# Nanobody variants against a DUF4907 domain-containing protein

Target, a DUF4907 domain-containing protein from Bacteroidota: MKQYILVLLLSSFFLTSMSQESEVVEAIEYKMVVKLDIRTETFKADTGWGYNIFLDGQQYIHQDIIPSVPEHYGFKSEEDAAKTAQFVANKIRRNIIPPSVTPQELDSLGVYEMKEK

Starting nanobody, numbered sequentially along its chain: QVQLVESGGGLVQAGGSLRLSCAASGFSVRIHAMHWYRQAPGKEREWVAAILIVGGITHYADSVKGRFTISRDNAKNTVYLQMNSLKPEDTAVYYCNVKKIINVDYADDYWGQGTQVTVSS

This is the structural model for those sequences.
Amino acid sequence: MKQYILVLLLSSFFLTSMSQESEVVEAIEYKMVVKLDIRTETFKADTGWGYNIFLDGQQYIHQDIIPSVPEHYGFKSEEDAAKTAQFVANKIRRNIIPPSVTPQELDSLGVYEMKEK
Amino acid sequence: QVQLVESGGGLVQAGGSLRLSCAASGFSVRIHAMHWYRQAPGKEREWVAAILIVGGITHYADSVKGRFTISRDNAKNTVYLQMNSLKPEDTAVYYCNVKKIINVDYADDYWGQGTQVTVSS
């Protein structure tokens, strides 16, 4: 029965065999890429708040300072760290590797105030 | 503790095929982008192929598109490079590479020792 769902997609098989082969290949590639479990957690760092990002239960990122800015201290609050962690997690979901964050993006998140004010 | 060990190189006639393996330890190939590079004598090391984290998306250098296929086996923690229709200009030492992310600003760069591929005319 489960294989017949794929066969049902092939009901127009005779007219679109090349298209069908392409769809099967895409389905196989999509299916072979098991859903990536992305989990974030915040932690109290030496100079503020940080975050960890885990992929399939394995630590992928340990961020104890605000990224991409000249100051070398953590986020001012757990909420700021959590917002940034989710922003980075969304970049990972889109295969943006490394999932870099600009000062402008941090400012837009409200977690970093850009200088010269 | 991060190790990358390439194998599968050798001497092959033009038009032939080889399959390279990169056995990884100390990290999971499932959650890192993995790369193949190559270096021919007297040339700079050049990128060949990549396999990304989400969706198993693959990318190739123009010089190898349609002939080479990168893949991985998560259960064996191994990445492969299937090389078909080999040409003498594919002769090189082939390297497996991972840029293991530490944070969004910093990654550690790891390389294997390489495996020699020689394609005779």
């Amino acid at each position: 029965m489960k294989q017949y769902i794929l066969v049902l997609l092939l009901s127009s098989f005779f007219l679109t065999s090349m298209s069908q082969e392409s769809e099967v290949v895409e389905a196989i590639e999509y299916k072979m890429v098991v859903k990536l479990d992305i989990r974030t957690e915040t932690f109290k760092a030496d100079t503020g708040w940080g975050y960890n990002i885990f992929l399939d239960g394995q630590q992928y990122i340990h961020q104890d300072i605000i990224p991409s800015v000249p100051e070398h201290y953590g986020f001012k609050s757990e909420e700021d760290a959590a917002k940034t962690a989710q922003f980075v997690a969304n970049k990972i979901r889109r295969n943006i590797i490394p999932p870099s964050v600009t000062p402008q993006e941090l400012d837009s998140l409200g977690v970093y105030e850009m200088k010269e004010k | 503790q991060v190790q990358l060990v390439e194998s599968g190189g050798g001497l092959v006639q033009a038009g032939g095929s080889l399959r390279l393996s990169c056995a990884a330890s100390g990290f999971s190939v499932r959650i890192h982008a993995m790369h193949w590079y190559r270096q021919a004598p007297g040339k700079e090391r050049e990128w060949v192929a990549a396999i990304l984290i989400v969706g198993g998306i693959t990318h190739y250098a123009d010089s190898v598109k349609g002939r080479f296929t990168i893949s991985r086996d998560n259960a064996k923690n191994t990445v492969y490079l299937q090389m078909n229709s080999l040409k003498p200009e594919d002769t090189a030492v082939y390297y497996c590479n991972v840029k293991k992310i530490i944070n969004v600003d910093y990654a550690d760069d790891y390389w294997g020792q390489g495996t020699q591929v020689t394609v005779s005319s």

All structures and binding effects here are predictions, not measurements, and may be mistaken.

## Candidate 1: p.Asp105Tyr

Binder Asp105, in CDR3, rests against target Pro67 and hydrogen-bonds to Ser68, including its backbone. With tyrosine here, computed binding goes down, and the starting design remains the baseline.

The pose shifts, and Tyr105 lies against target Ile65 and His72, hydrogen-bonding to the latter. Binder Ile101 gains target Pro99, but binder Arg30 loses its hydrogen bond to Val34, Ile53 leaves Tyr60, and Val104 leaves Val88. The new contacts apparently cannot offset these losses and that of the Ser68 bonds.

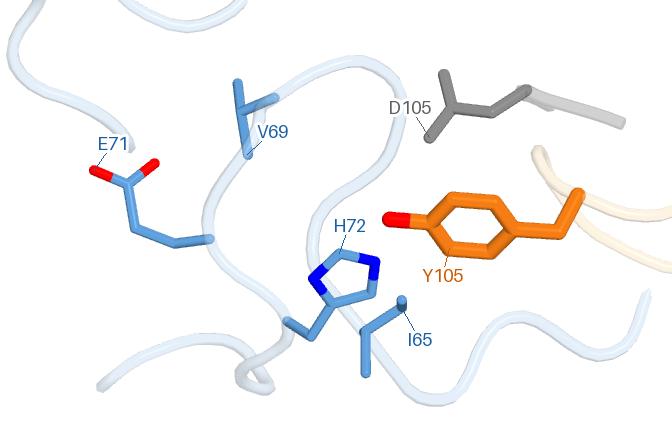
Close-up of p.Asp105Tyr with the old binder laid onto the new pose, showing the old side chain in gray, the new in orange, and target Ile65, Val69, Glu71 and His72 in blue. Only one of the repeated predictions is pictured each time, with dashes for its possible hydrogen bonds; the description keeps to bonds found in a majority of the models.

## Candidate 2: p.Gly55Glu

Binder Gly55, in CDR2, only grazes target Val33. Glutamate leaves computed binding about level, and the baseline stands. Glu55 finds no stable partner, although binder Ile53 picks up target Leu55. The added charge probably stays in solvent.

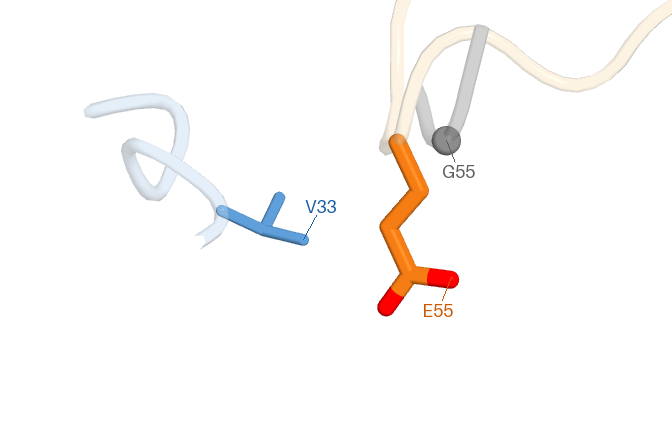
The p.Gly55Glu change beside target Val33.

## Candidate 3: p.Leu52Asn

Binder Leu52, in CDR2, leans on Asn95 in a target loop. The asparagine variant scores far below the baseline and is dropped. No reliable pose emerges, so its contacts cannot be read. Although similar in size, a polar amide may be a poor substitute for leucine's nonpolar packing surface.

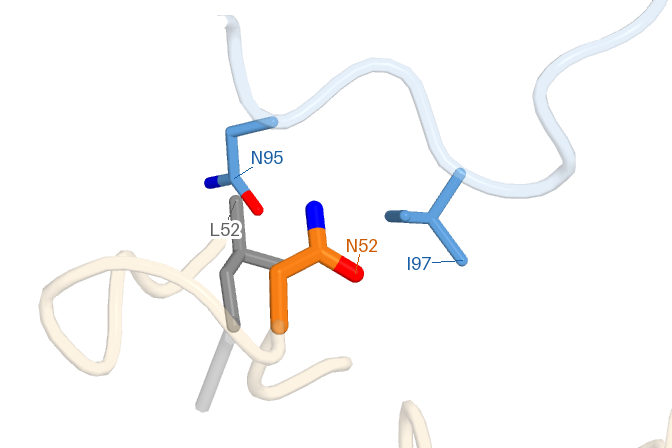
The p.Leu52Asn change with target Asn95 and Ile97.

## Candidate 4: p.Leu52Val

The same binder leucine, lying against target Asn95, becomes valine. Computed binding goes down, less steeply than with asparagine, and Leu52 stays. Val52 still reaches Asn95, so the contacts alone do not explain the decline. Together, the two variants suggest that both nonpolar character and leucine's length or shape matter.

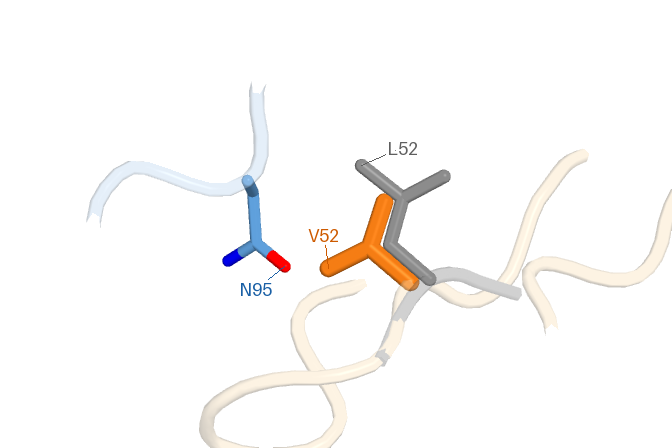
The p.Leu52Val change next to target Asn95.

## Candidate 5: p.Gly55Pro

Proline replaces binder Gly55, which has only marginal contact with target Val33. This candidate scores below the baseline and is set aside. Its placement on the target is uncertain. Since glutamate is tolerated, the likely problem is proline's constrained backbone, which could distort the CDR2 turn.

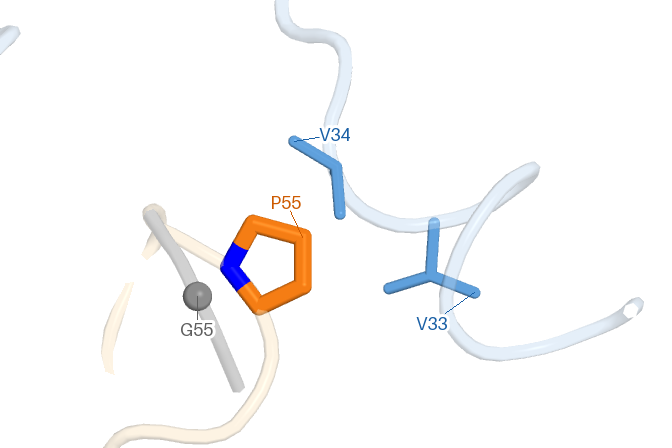
The p.Gly55Pro change near target Val33 and Val34.

## Candidate 6: p.Ile53Glu

Binder Ile53, in CDR2, nestles against target Leu36, Tyr60 and Ile97, while its backbone hydrogen-bonds to Asn95. Glutamate sends computed binding sharply down, and the change is discarded. The complex has no dependable pose. Burying a carboxylate in this largely hydrophobic patch would strip it of water with little compensation, a plausible cause.

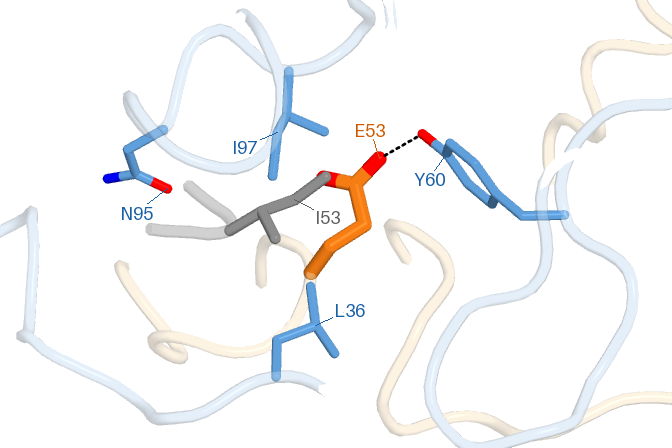
The p.Ile53Glu change among target Leu36, Tyr60, Asn95 and Ile97.

## Candidate 7: p.Val104Ile

Binder Val104, in CDR3, contacts target Pro67, Val88 and Pro99 and makes a backbone hydrogen bond to Gln63. Isoleucine scores about even with the baseline, which keeps valine. Ile104 preserves these interactions and also reaches target Val101. The pocket seems to accommodate an extra carbon without rewarding it.

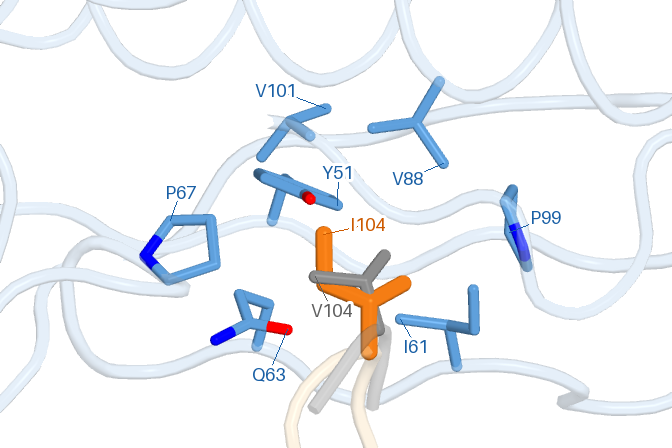
The p.Val104Ile change with target Tyr51, Ile61, Gln63, Pro67, Val88, Pro99 and Val101.

## Candidate 8: p.Ile102Met

Binder Ile102, in CDR3, meets target strand residue His62 through a hydrogen bond between their backbones. Computed binding hardly moves with methionine, and the baseline is unchanged. Met102 keeps the bond, which involves neither side chain and probably explains the tolerance.

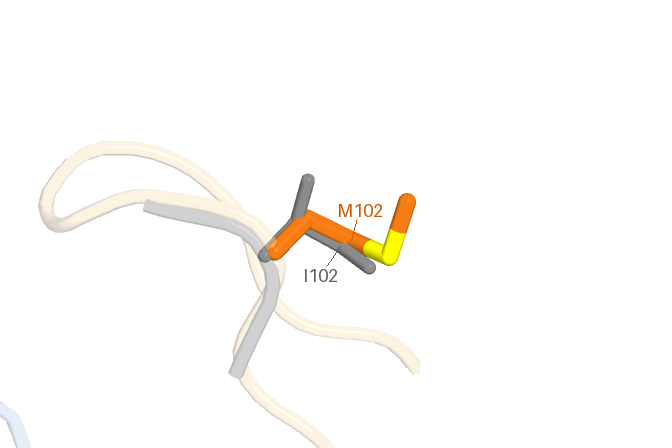
The p.Ile102Met change, with no target residue close enough to be drawn.

## Candidate 9: p.Ile53Leu

Leucine replaces its isomer at binder position 53, where isoleucine touches target Leu36, Tyr60 and Ile97 and bonds through its backbone to Asn95. The result scores below the baseline, so Ile53 is retained. The pose is too uncertain to assign contacts. Leucine costs less than glutamate, suggesting that hydrophobicity helps but that isoleucine's branching close to the backbone also matters.

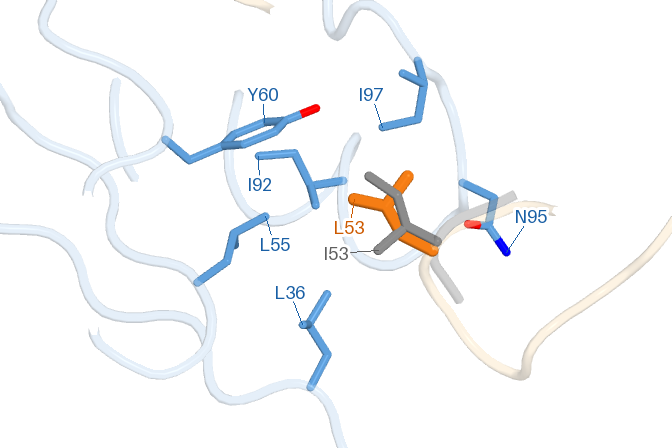
The p.Ile53Leu change with target Leu36, Leu55, Tyr60, Ile92, Asn95 and Ile97.

## Candidate 10: p.Ser28Asn

Binder Ser28, in CDR1, just brushes target Gln58. With asparagine, computed binding is essentially unchanged, and serine stays. Asn28 makes fuller contact with Gln58, but touching a polar side chain without hydrogen-bonding to it may be worth little.

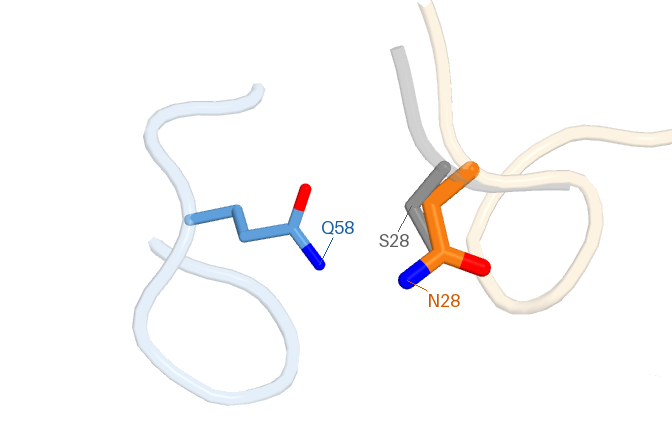
The p.Ser28Asn change beside target Gln58.

## Candidate 11: p.Ala33Val

Binder Ala33, in CDR1, scarcely reaches target Ile97. On changing it to valine, computed binding goes up, and this candidate becomes the baseline. Val33 now sits firmly against Ile97. Its added methyl groups likely fill a gap beside the hydrophobic patch that binder Ile53 also uses.

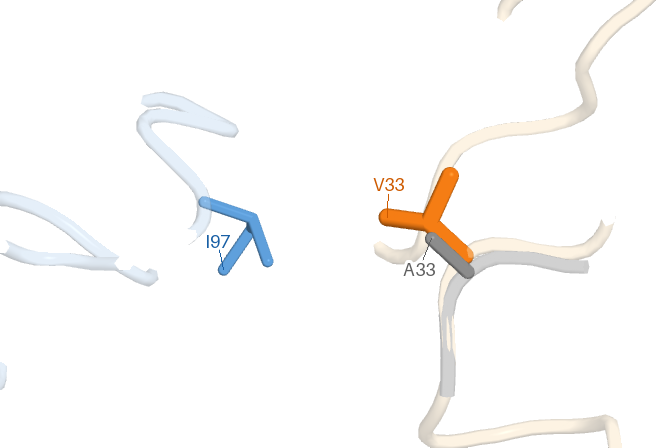
The p.Ala33Val change next to target Ile97.

## Candidate 12: p.Asn103Thr

Binder Asn103, in CDR3, lies against target strand residue Gln63. Threonine scores above the baseline and is carried forward with p.Ala33Val. Thr103 has the same partner, so the contacts offer no explanation. One possibility is that threonine, which favors extended backbones, steadies this stretch between the backbone hydrogen bonds of binder Ile102 and Val104.

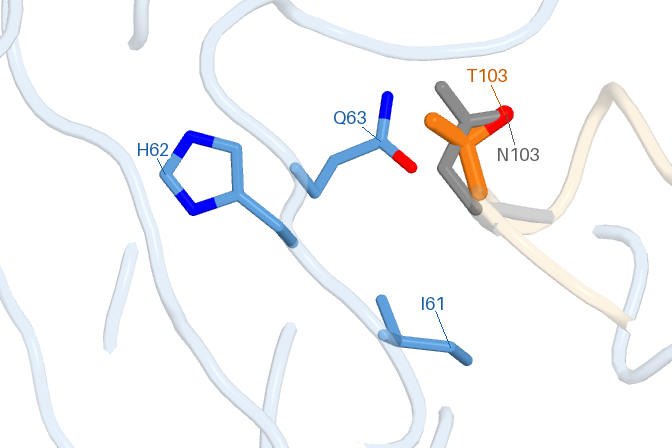
The p.Asn103Thr change alongside target Ile61, His62 and Gln63.

## Candidate 13: p.Asp105Tyr

Tyrosine is now placed at binder position 105 in the baseline carrying Val33 and Thr103, where aspartate still contacts target Pro67 and hydrogen-bonds to Ser68. Computed binding goes down steeply, and Asp105 is kept.

Tyr105 touches Pro67 but makes no bond to Ser68, and binder Thr103 loses target Gln63. The Ser68 bonds vanish in both backgrounds, suggesting that the compact carboxylate secures this end of CDR3 in a way the bulky ring cannot.

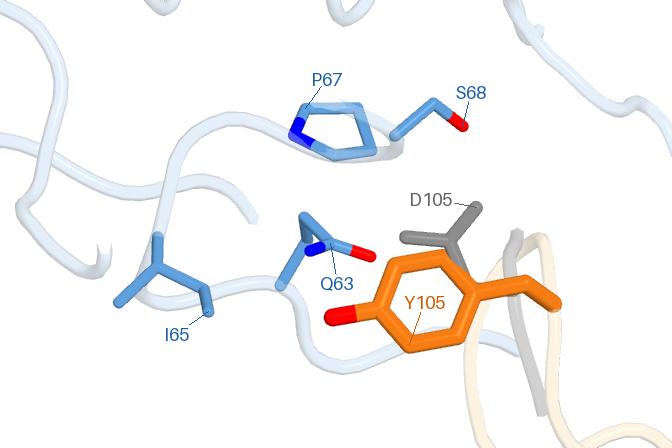
The p.Asp105Tyr change with target Gln63, Ile65, Pro67 and Ser68.

## Candidate 14: p.Tyr106Glu

Binder Tyr106, in CDR3, has no persistent contact with the target. The glutamate variant scores level with the baseline and is not adopted. Glu106 likewise finds no partner, which probably explains why exchanging a ring for a charge matters so little.

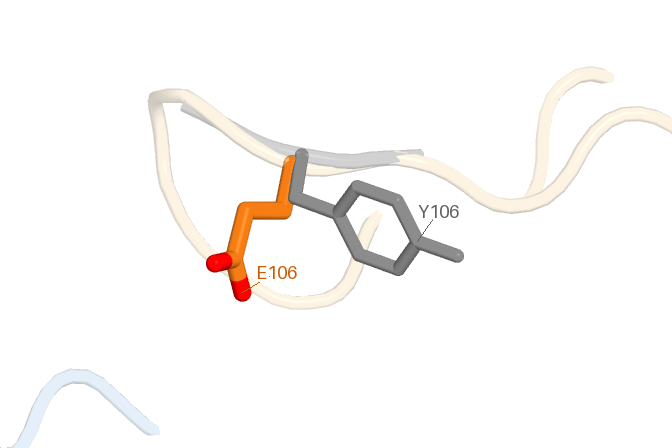
The p.Tyr106Glu change, with no target residue near enough to show.

## Candidate 15: p.Ile57Tyr

Binder Ile57, in CDR2, skims target Asn95. Tyrosine makes no clear difference to computed binding, and the baseline holds. Tyr57 is just as loosely engaged with Asn95, so the larger side chain appears to add no useful packing.

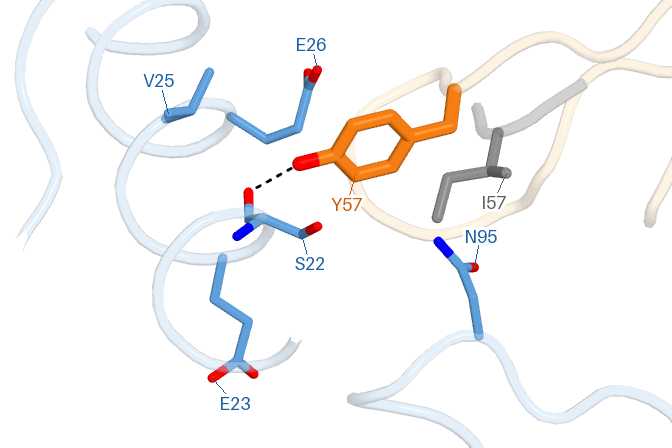
The p.Ile57Tyr change with target Ser22, Glu23, Val25, Glu26 and Asn95.

## Candidate 16: p.Ile101Leu

In the baseline, binder Ile101 of CDR3 lies against target Tyr60, Ile61, Ile97 and Pro98. Computed binding goes up with leucine, and the change is kept.

Leu101 retains Tyr60, Ile61 and Pro98 while trading Ile97 for Pro99, and binder Ile31 gains contact with target Asp56. Leucine branches farther from the backbone, which may fit it better between the target strand and the proline pair. Ile97 remains covered by binder Val33 and Ile53.

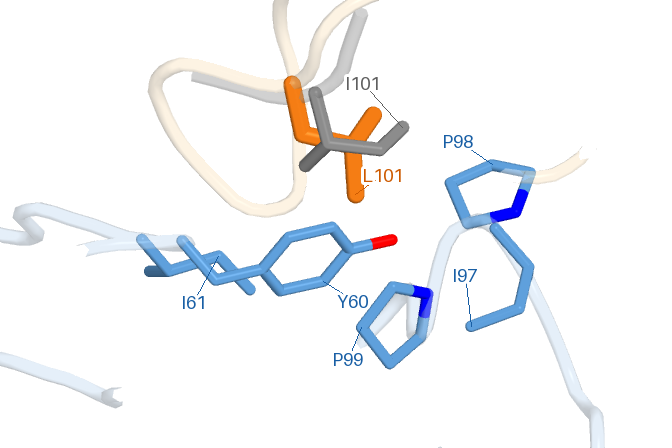
The p.Ile101Leu change among target Tyr60, Ile61, Ile97, Pro98 and Pro99.

## Final design

The best design combines p.Ala33Val, p.Asn103Thr and p.Ile101Leu. It scores far above the starting nanobody, and its interface is predicted with confidence.

Final sequence: QVQLVESGGGLVQAGGSLRLSCAASGFSVRIHVMHWYRQAPGKEREWVAAILIVGGITHYADSVKGRFTISRDNAKNTVYLQMNSLKPEDTAVYYCNVKKLITVDYADDYWGQGTQVTVSS

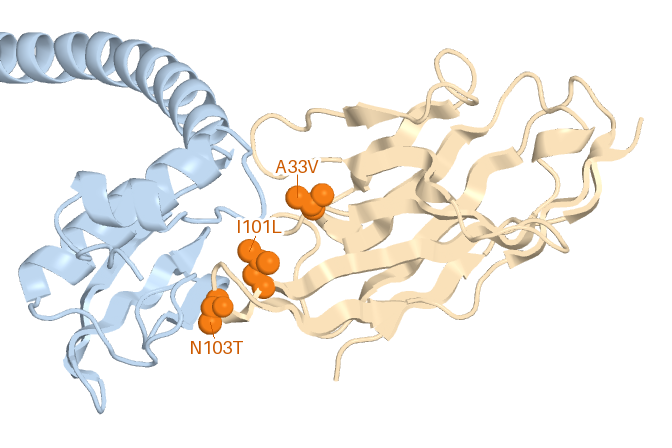
The whole final complex, with the target in pale blue, the binder in pale orange and the side chains that differ from the start as orange spheres.

## What the predictions favor

The predictions favor closely fitted aliphatic side chains on the target surface formed by Leu36, Tyr60, Ile61 and Ile97 to Pro99. On the binder, these are valine at 33, isoleucine at 53 and leucine at 101, with Leu52 against neighboring target Asn95. Shape matters: leucine is preferred to isoleucine at 101, and the reverse holds at 53.

Along the target strand, the modelled CDR3 makes backbone hydrogen bonds from position 102 to His62 and from 104 to Gln63. Threonine is favored between them, and valine or isoleucine suits the nonpolar pocket at 104. Binder Asp105 supplies the hydrogen bonds to target Ser68.

Other contacts persist but are untested by substitution. Binder Arg30 forms a salt bridge with target Asp56 and bonds to the Val34 backbone. Binder Ile31 covers target Leu55 and Gln58, His32 meets Tyr60, and Val54 lies against Arg93 and Asn95.

The changes to avoid, by these predictions, are a polar or shorter residue at binder position 52, glutamate or leucine at 53, proline at 55 and tyrosine at 105. Those tried at 28, 57, 102 and 106, like glutamate at 55, leave computed binding about where it is.